# Mutating a minibinder against the CI repressor of phage 186

The target is the CI repressor of phage 186 and others from Enterobacterales, possibly a single domain of it.

Target sequence: MEWLVTGAGRKFDDGQLDIFKIPKKKLIDGQLFDANYLMFDKAFFLPSQPQMKEPQVILDGEIQYIADCKFAEVYDGKWLVDIEGKISIRDLTRIPIRRVRVSGVGMAFDCELDDIKVLARIVMTCS

Starting binder sequence: QNYDDDYLIYFEFDGNRITRVQQFPLDSTLIRRIRKVELDYLDADGNRVRTTSRFDEDGRLIQ

The predicted pose of the binder on its target:
């Protein structure tokens, strides 16, 4: 099996294994830096598995997150967010009338959903 | 460990449960050991799937 990892997608196919190349970024001090790719075996994307439309790998120290940058709505869970220009991974809990509790880093606080920029849904966390 | 290296991540599944996970660098012999995977997503029917699984040194599910 040989999958060519050049950024152009599939260049070789020996007929037995599909490799999907997912963009990878490092999260350092509130900023994202491009960091090549993580190659996924096709089994991760079979219909019985998480269905992601725009997957992205985020490295935050020793923790590897797989996120979907395309989502319909913000619901309770772990998200990649931009708060006043600083990007971080936070737990969000919806509060009625377009508000959210932001937690997981420092002191929790409540704000309007429109006060933050939600960038991606965290689907998988590997540690 | 060099986080800029290209890696292949390999999964084995039983339904929507991960039974094995390993991550291999393409240009070195060092294997990234994944000891815990947390999943949180909506399946095809819209049902929430939230699991935490732990793995041994060979990447095999232990809980």
């Amino acid at each position: 099996m040989e999958w060519l990892v050049t950024g152009a997608g599939r260049k070789f196919d020996d007929g037995q294994l599909d490799i999907f190349k997912i963009p990878k970024k490092k999260l350092i001090d509130g900023q994202l830096f491009d960091a090549n790719y993580l190659m996924f075996d096709k089994a991760f994307f079979l219909p019985s598995q998480p269905q992601m439309k725009e997957p992205q790998v985020i490295l935050d120290g020793e923790i590897q997150y797989i996120a979907d940058c395309k989502f319909a709505e913000v619901y309770d869970g772990k998200w990649l967010v931009d708060i006043e220009g600083k990007i971080s991974i936070r737990d969000l809990t919806r509060i009625p009338i377009r508000r959210v509790r932001v937690s997981g880093v420092g002191m929790a606080f409540d704000c309007e959903l429109d006060d933050i920029k939600v960038l991606a849904r965290i689907v998988m966390t590997c540690s | 460990q060099n986080y800029d290296d290209d890696y292949l991540i390999y999964f084995e599944f039983d339904g929507n449960r991960i039974t094995r996970v390993q991550q291999f660098p393409l240009d070195s012999t060092l294997i990234r050991r994944i000891r815990k995977v947390e999943l949180d997503y909506l399946d095809a029917d819209g049902n929430r799937v939230r699991t935490t699984s732990r793995f041994d040194e060979d990447g095999r599910l232990i809980q």

All structures and outcomes here are predictions from modeled complexes, not measurements.

## D4E + R33K + D40L

How does this candidate compare with the starting binder, the initial parent sequence?

Prediction: It scores below it, and the parent sequence stays. In the binder's fourth strand, L40 keeps the backbone pairing with target V123 and packs on G77, but cannot form aspartate's salt bridge to R121. Loop residue E4 loses target K26 and N36, while K33 only grazes S127. Either lost charge pair may contribute.

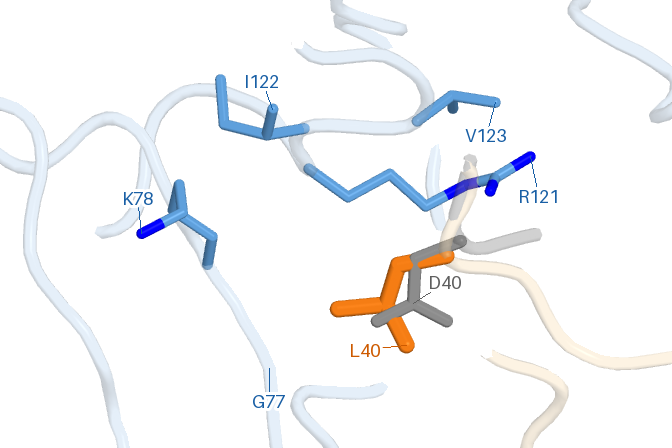
Binder D40L near target G77, R121 and V123, with the old side chain gray, the new one orange and target residues blue. These views use one predicted model apiece and draw its polar contacts as dashes; a bond that most other predictions lack is treated as absent in the text.

## I9Y + F13N + E38Q

What follows from these three strand mutations?

Prediction: They are tolerated, with no gain, and are not kept. In the binder's first strand, Y9 still packs on target L38 and F40 and hydrogen-bonds to Q64, which binder Q23 releases. N13 trades aromatic packing for a hydrogen bond to target A43's backbone and contact with L46. Q38 preserves the backbone pairing with target T125.

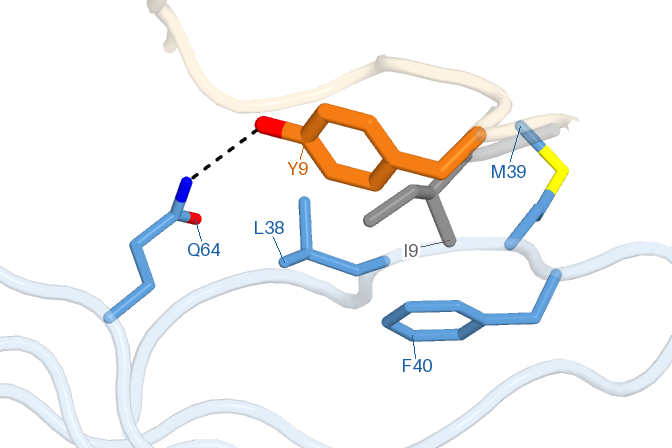
Binder I9Y beside target L38, F40 and Q64.

## F13Y + N16I + L42A + R48V

Does predicted affinity rise, fall or hold?

Prediction: It decreases. Small A42 gives up packing on target Y75, though its backbone bonds to Q49. V48, in the fifth strand, keeps Y75 but loses the hydrogen bond to target D76's backbone. Y13 exchanges target F44 and Q49 for L46, and loop residue I16 stays peripheral. Reduced contact around target Y75 and D76 is a plausible cause.

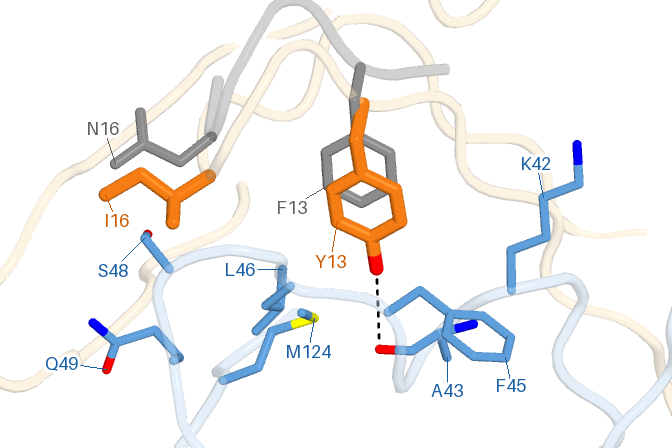
Binder F13Y and N16I near target A43, L46 and S48.

## Y10H + Q23F + E38Q + Y41M

How does a reshuffling of aromatic side chains fare?

Prediction: This candidate is expected to be a weaker binder. H10 gains a hydrogen bond to target D41, and flexible M41 spreads across target P50, Q51, M52 and V123. However, F23 in the second strand loses glutamine's contacts with target L38 and Q64. Since E38Q appeared in a tolerated candidate, the other mutations are likelier culprits.

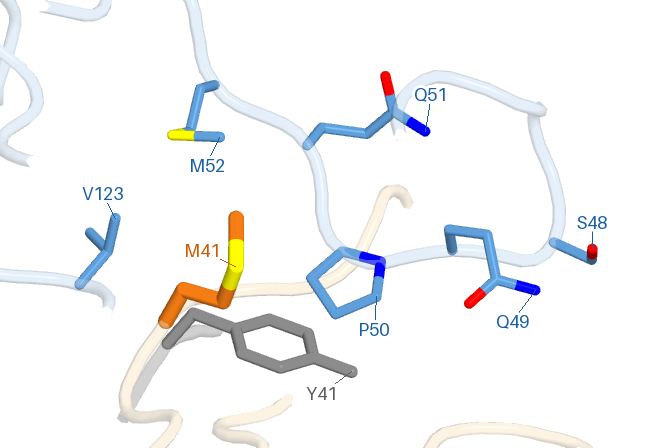
Binder Y41M against target P50, Q51, M52 and V123.

## Y3M + N16Q + R32N

What happens when two loops and the third strand change?

Prediction: Binding is essentially unchanged, so the parent sequence stays. M3 packs on target L59 and bonds through its backbone to K24. Q16 remains marginal, and the shorter N32 loses arginine's hydrogen bond to target E62's backbone. These contacts may be minor, or may offset one another.

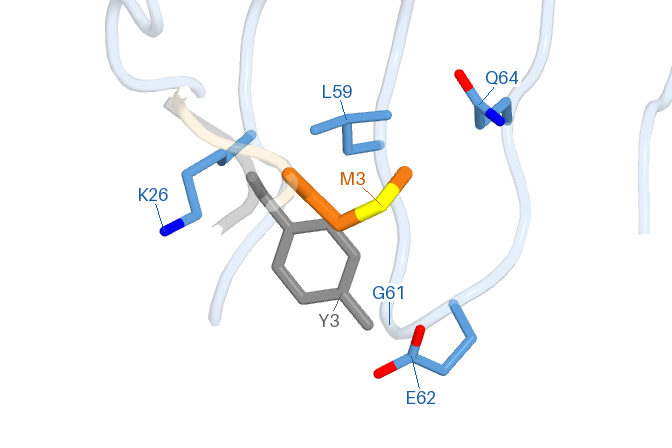
Binder Y3M near target K26, L59 and E62.

## D6E + I34A + R35H

Where does this trio rank against the parent sequence?

Prediction: It scores below it. Loop residue A34 lacks isoleucine's hydrophobic bulk and only brushes target C126, and E6 no longer packs firmly on target M39. H35 maintains the backbone pairing with target S127. Looser packing in the two loops could explain the decline.

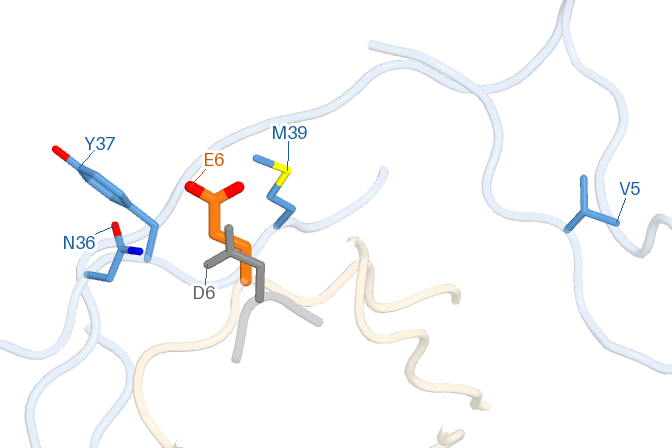
Binder D6E near target N36, Y37 and M39.

## I9F + E38L + D40E

What do mutations in both target-pairing strands do?

Prediction: They are strongly damaging. F9 extends its packing to target C126, and L38 packs on target T125. Yet E40, despite keeping its charge, loses the salt bridge to target R121, and binder Y41 and R48 stop packing on target V123 and Y75. Side-chain length may matter as much as charge at binder position 40.

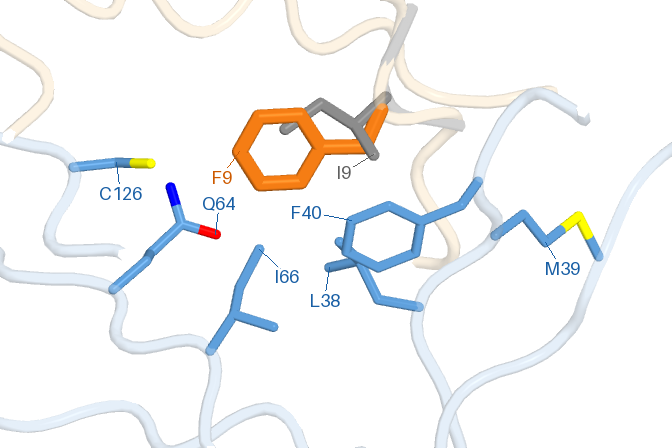
Binder I9F among target L38, F40 and C126.

## L8R + E38D + L39G

How does the model respond to replacing two leucines and a glutamate?

Prediction: Affinity decreases sharply, and the complex cannot be modeled reliably. In the parent sequence, L8 packs on target I19, M39 and F40, and L39 on target M124. Arginine brings charge to a greasy patch, while glycine and aspartate both favor strands poorly. Any of these could be responsible.

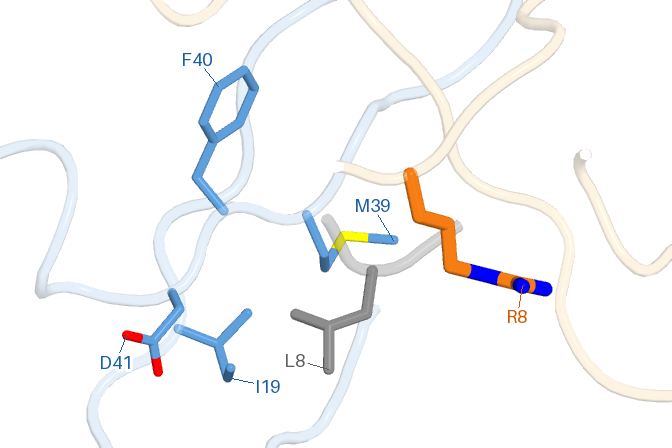
Binder L8R, overlaid on the parent's pose, near target I19, M39 and F40.

## D6E + I9L + V37F + E38M

What is expected of this largely hydrophobic set?

Prediction: It greatly weakens binding, leaving no dependable docked structure. Bulky F37 might crowd target M124, where valine packed, and M38 removes a charge from the strand paired with target T125. E6 and L9 alter residues that lay on target M39, L38 and F40. The individual effects cannot be separated.

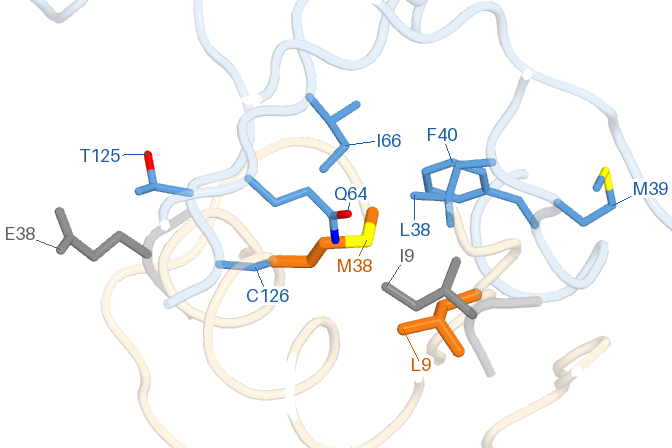
Binder I9L and E38M, overlaid on the parent's pose, near target L38, F40 and T125.

## Y3Q + Y7W + F13Y + R32V

Is this candidate stronger, weaker or similar?

Prediction: It scores level with the parent sequence, which is retained. Q3 hydrogen-bonds to target K26 as binder D4 loses its salt bridge there, perhaps compensating. W7 keeps the backbone pairing with target M39. Y13 packs only on target A43, and V32 loses target E62, again suggesting that this bond is dispensable.

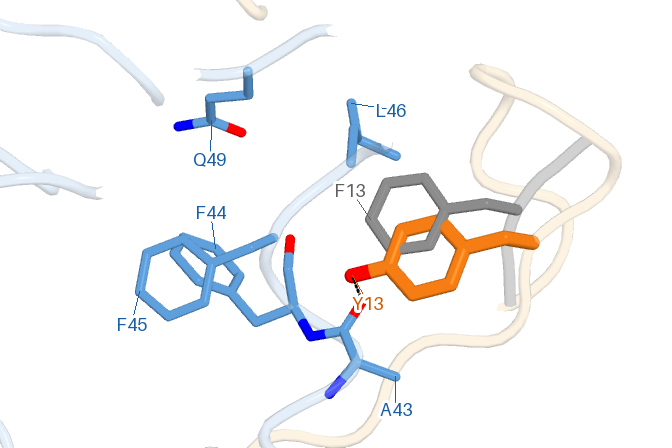
Binder F13Y near target A43, F44 and Q49.

## D6S + R32K + E38L + L39M

How do these four mutations affect the modeled complex?

Prediction: They are severely damaging, and no trustworthy binding arrangement emerges. M39 replaces the branched leucine that packed on target M124, while S6 and K32 alter contacts with target M39 and E62. Binder E38 is again replaced in a steep decline, although its starting contact with target T125 involves only backbone.

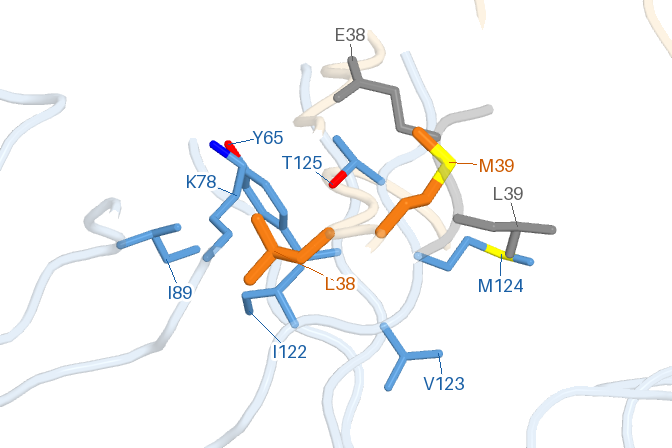
Binder L39M and E38L, overlaid on the parent's pose, near target V123, M124 and T125.

## Y3H + D4E + F11Y + N16D

What results from changing three loop residues and a first-strand aromatic?

Prediction: Affinity decreases. Y11 keeps phenylalanine's contacts with target F40, F44 and M124, but its hydroxyl may suit that nonpolar pocket poorly. E4 again loses target K26 and N36, H3 makes no lasting contact, and D16 remains on the fringe.

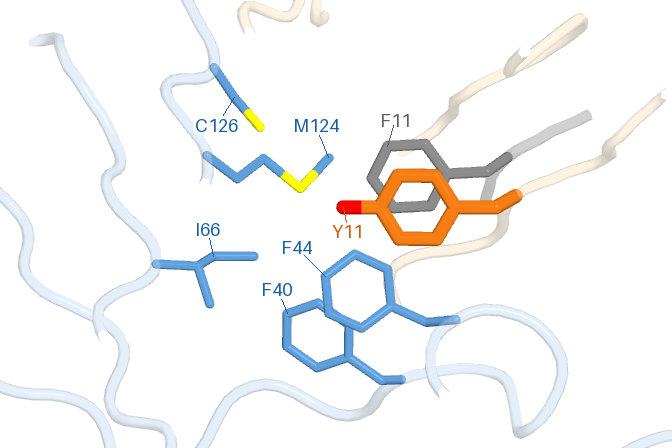
Binder F11Y among target F40, F44 and M124.

## F11L + R33K + K36H + D40H

What is the outlook for this combination?

Prediction: It is expected to be a much weaker binder. L11 touches target F40, F44 and M124 but may fill their pocket less completely than phenylalanine. H40 loses the salt bridge to target R121, and binder R48 releases D76's backbone, as happened with D40L. H36 stays paired with target S127, and K33 remains uninvolved.

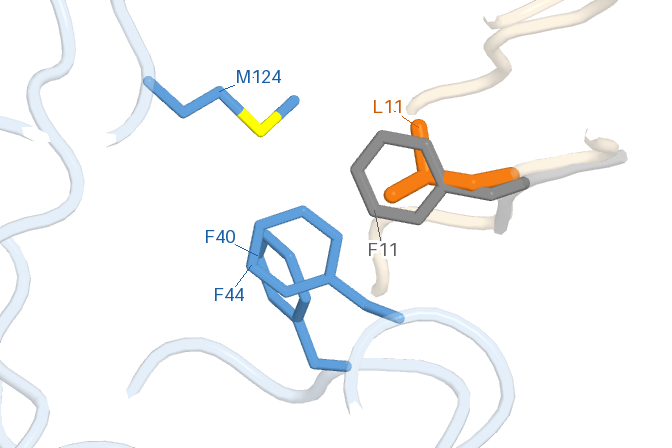
Binder F11L beside target F40, F44 and M124.

## D6N + R33T + Y41V + R48V

What comes of introducing two valines along with two loop mutations?

Prediction: The candidate scores below the parent sequence. V41 packs on target Q49 instead of P50 and V123, and V48 loses Y75 and the bond to D76's backbone. The shorter side chains apparently leave this surface less covered. N6 gains a hydrogen bond to target N36, while T33 has no steady partner.

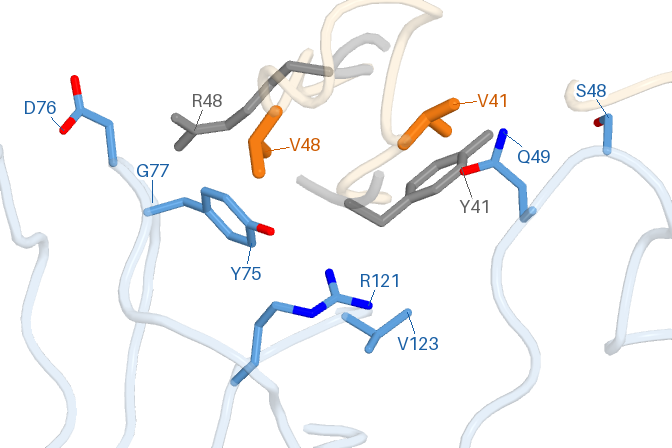
Binder Y41V and R48V near target Q49, Y75, D76 and V123.

## D5S + E38D + Y41R + R48K

How does a redistribution of charge affect predicted binding?

Prediction: It weakens binding greatly. R41 abandons target P50 and V123 and only grazes R121, a like charge. K48 packs on target D76 but loses its hydrogen bond there and its contact with Y75. S5 loses the backbone bond to target K24. D38 still pairs with target T125, so contacts reveal no cost at that position.

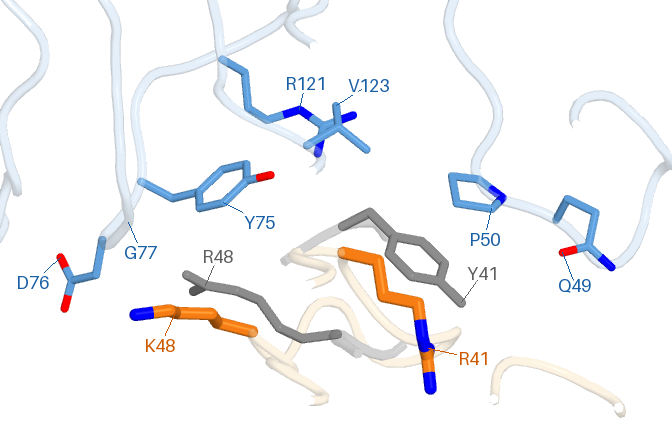
Binder R48K and Y41R near target Y75, D76, R121 and V123.

## Y3E + L26K + I34S + E38N

What happens with more polar loops and an asparagine in the fourth strand?

Prediction: Affinity falls steeply, and the binder's placement becomes uncertain. K26 and S34 replace hydrophobic residues that rested on target M39 and C126, and E3 replaces a marginal contact. Asparagine, which favors strands poorly, may also unsettle the pairing with target T125.

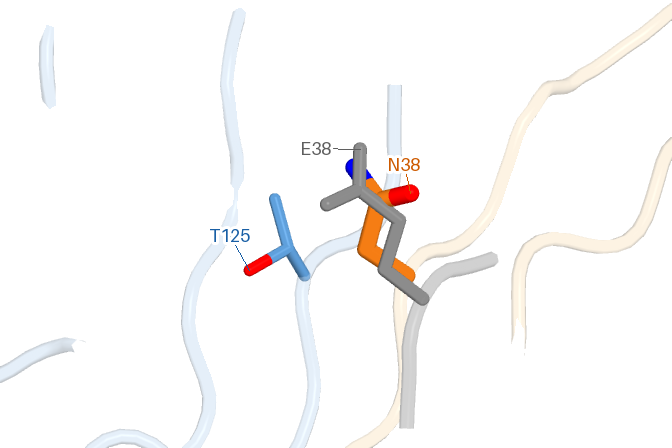
Binder E38N, overlaid on the parent's pose, beside target T125.

## Y3L + Y7T + F13W + L42F

How does this exchange of aromatic positions fare?

Prediction: It is advantageous, and the candidate becomes the parent sequence. F42 packs on target Y75 and W13 on target F44, offering larger surfaces to both rings. L3 and T7 touch the target only lightly. Binder R32 gains a salt bridge to target E62, while Q23 loses Q64. Aromatic packing may help, but no mutation is isolated.

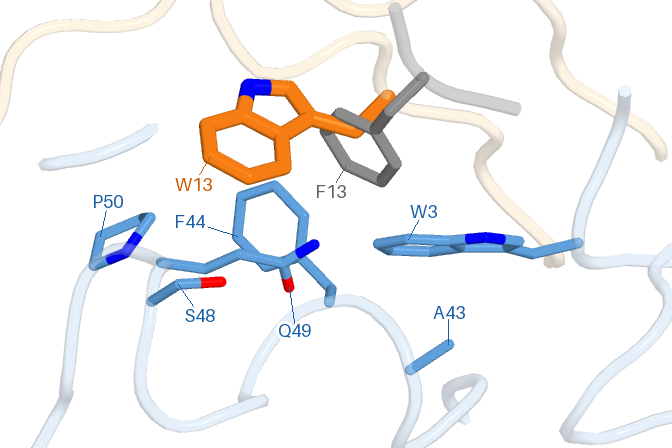
Binder F13W near target A43, F44 and Q49.

## D27E + K36S + V37I

How do these mutations compare with the updated parent sequence?

Prediction: They are tolerated without benefit and are not carried forward. S36 keeps the backbone pairing with target S127, I37 packs on M124 and C126 as valine did, and loop residue E27 has no steady contact. The binder shifts, bringing its Y41, D43 and A44 against target P47 and S48.

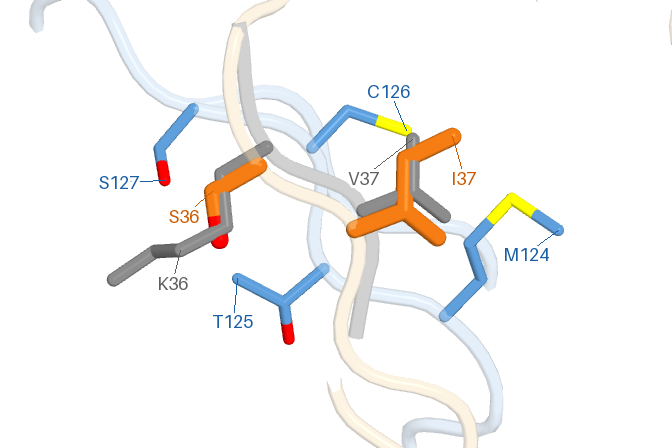
Binder V37I and K36S along target M124, C126 and S127.

## D6N + I9L + K36S

What does this trio do to the parent sequence's predicted affinity?

Prediction: Affinity increases, and all three mutations are kept. The binder repositions: L9 packs on target F40 as well as L38, N6 moves from target N36 to M39, and S36 stays paired with S127. Binder L3 and F24 reach target W3 and R10, and Q23 regains Q64. Each mutation appeared earlier without a gain, so context probably matters.

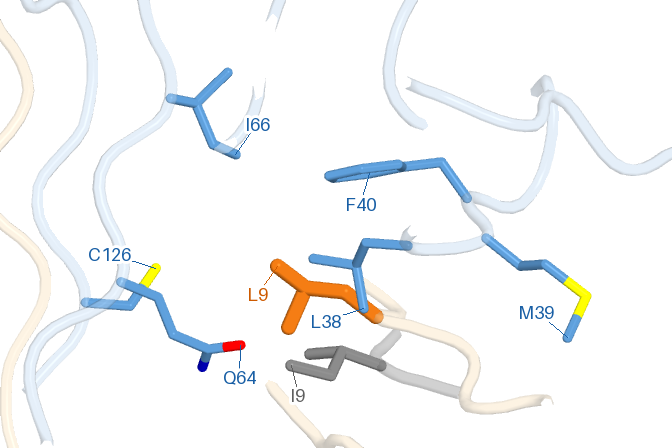
Binder I9L beside target L38, M39 and F40.

## The final design

The best design carries Y3L + D6N + Y7T + I9L + F13W + K36S + L42F. It scores far above the starting binder, with a confidently modeled interface.

Final sequence: QNLDDNTLLYFEWDGNRITRVQQFPLDSTLIRRIRSVELDYFDADGNRVRTTSRFDEDGRLIQ

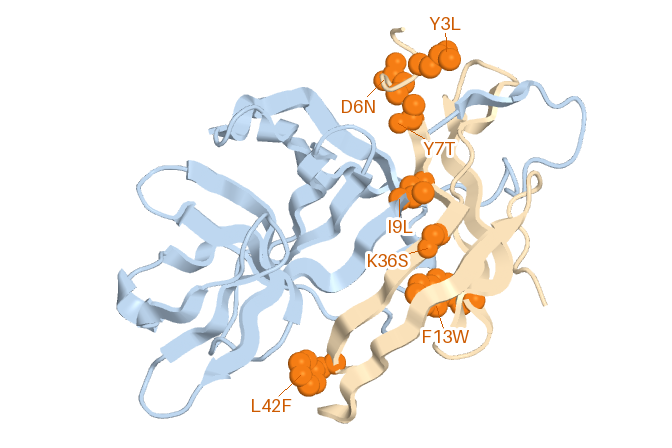
The final complex, with the target pale blue, the binder pale orange and side chains differing from the start as orange spheres.

## What the target wants from a binder

The predictions favor backbone pairing on two fronts: the binder's first strand with target M39, and its fourth strand with target V123, T125 and S127. Hydrophobic side chains accompany both. Binder L8, L9 and F11 cover target L38, M39, F40 and M124, while I34, V37 and L39 cover target M124 and C126. Candidates that shrink these residues or make them more polar generally score lower, though tyrosine is tolerated at position 9.

Around target V123, Y75 and D76, the models favor aromatic Y41 and F42 together with arginine at binder position 48. Position 13 is more permissive, and its tryptophan has no steady contact in the final model. That model also engages the target's N-terminus, with binder I31 and R33 pairing with target L4 and E2, and R32 and R35 forming salt bridges to target E62 and E2.

The predictions also favor keeping binder D40 and E38. Every candidate replacing D40 scores lower, although its salt bridge to target R121 is absent from the final model. Every replacement of E38 except glutamine accompanies a large predicted loss, which the contacts do not explain. Because mutations always come in groups, these preferences are inferences from recurring patterns.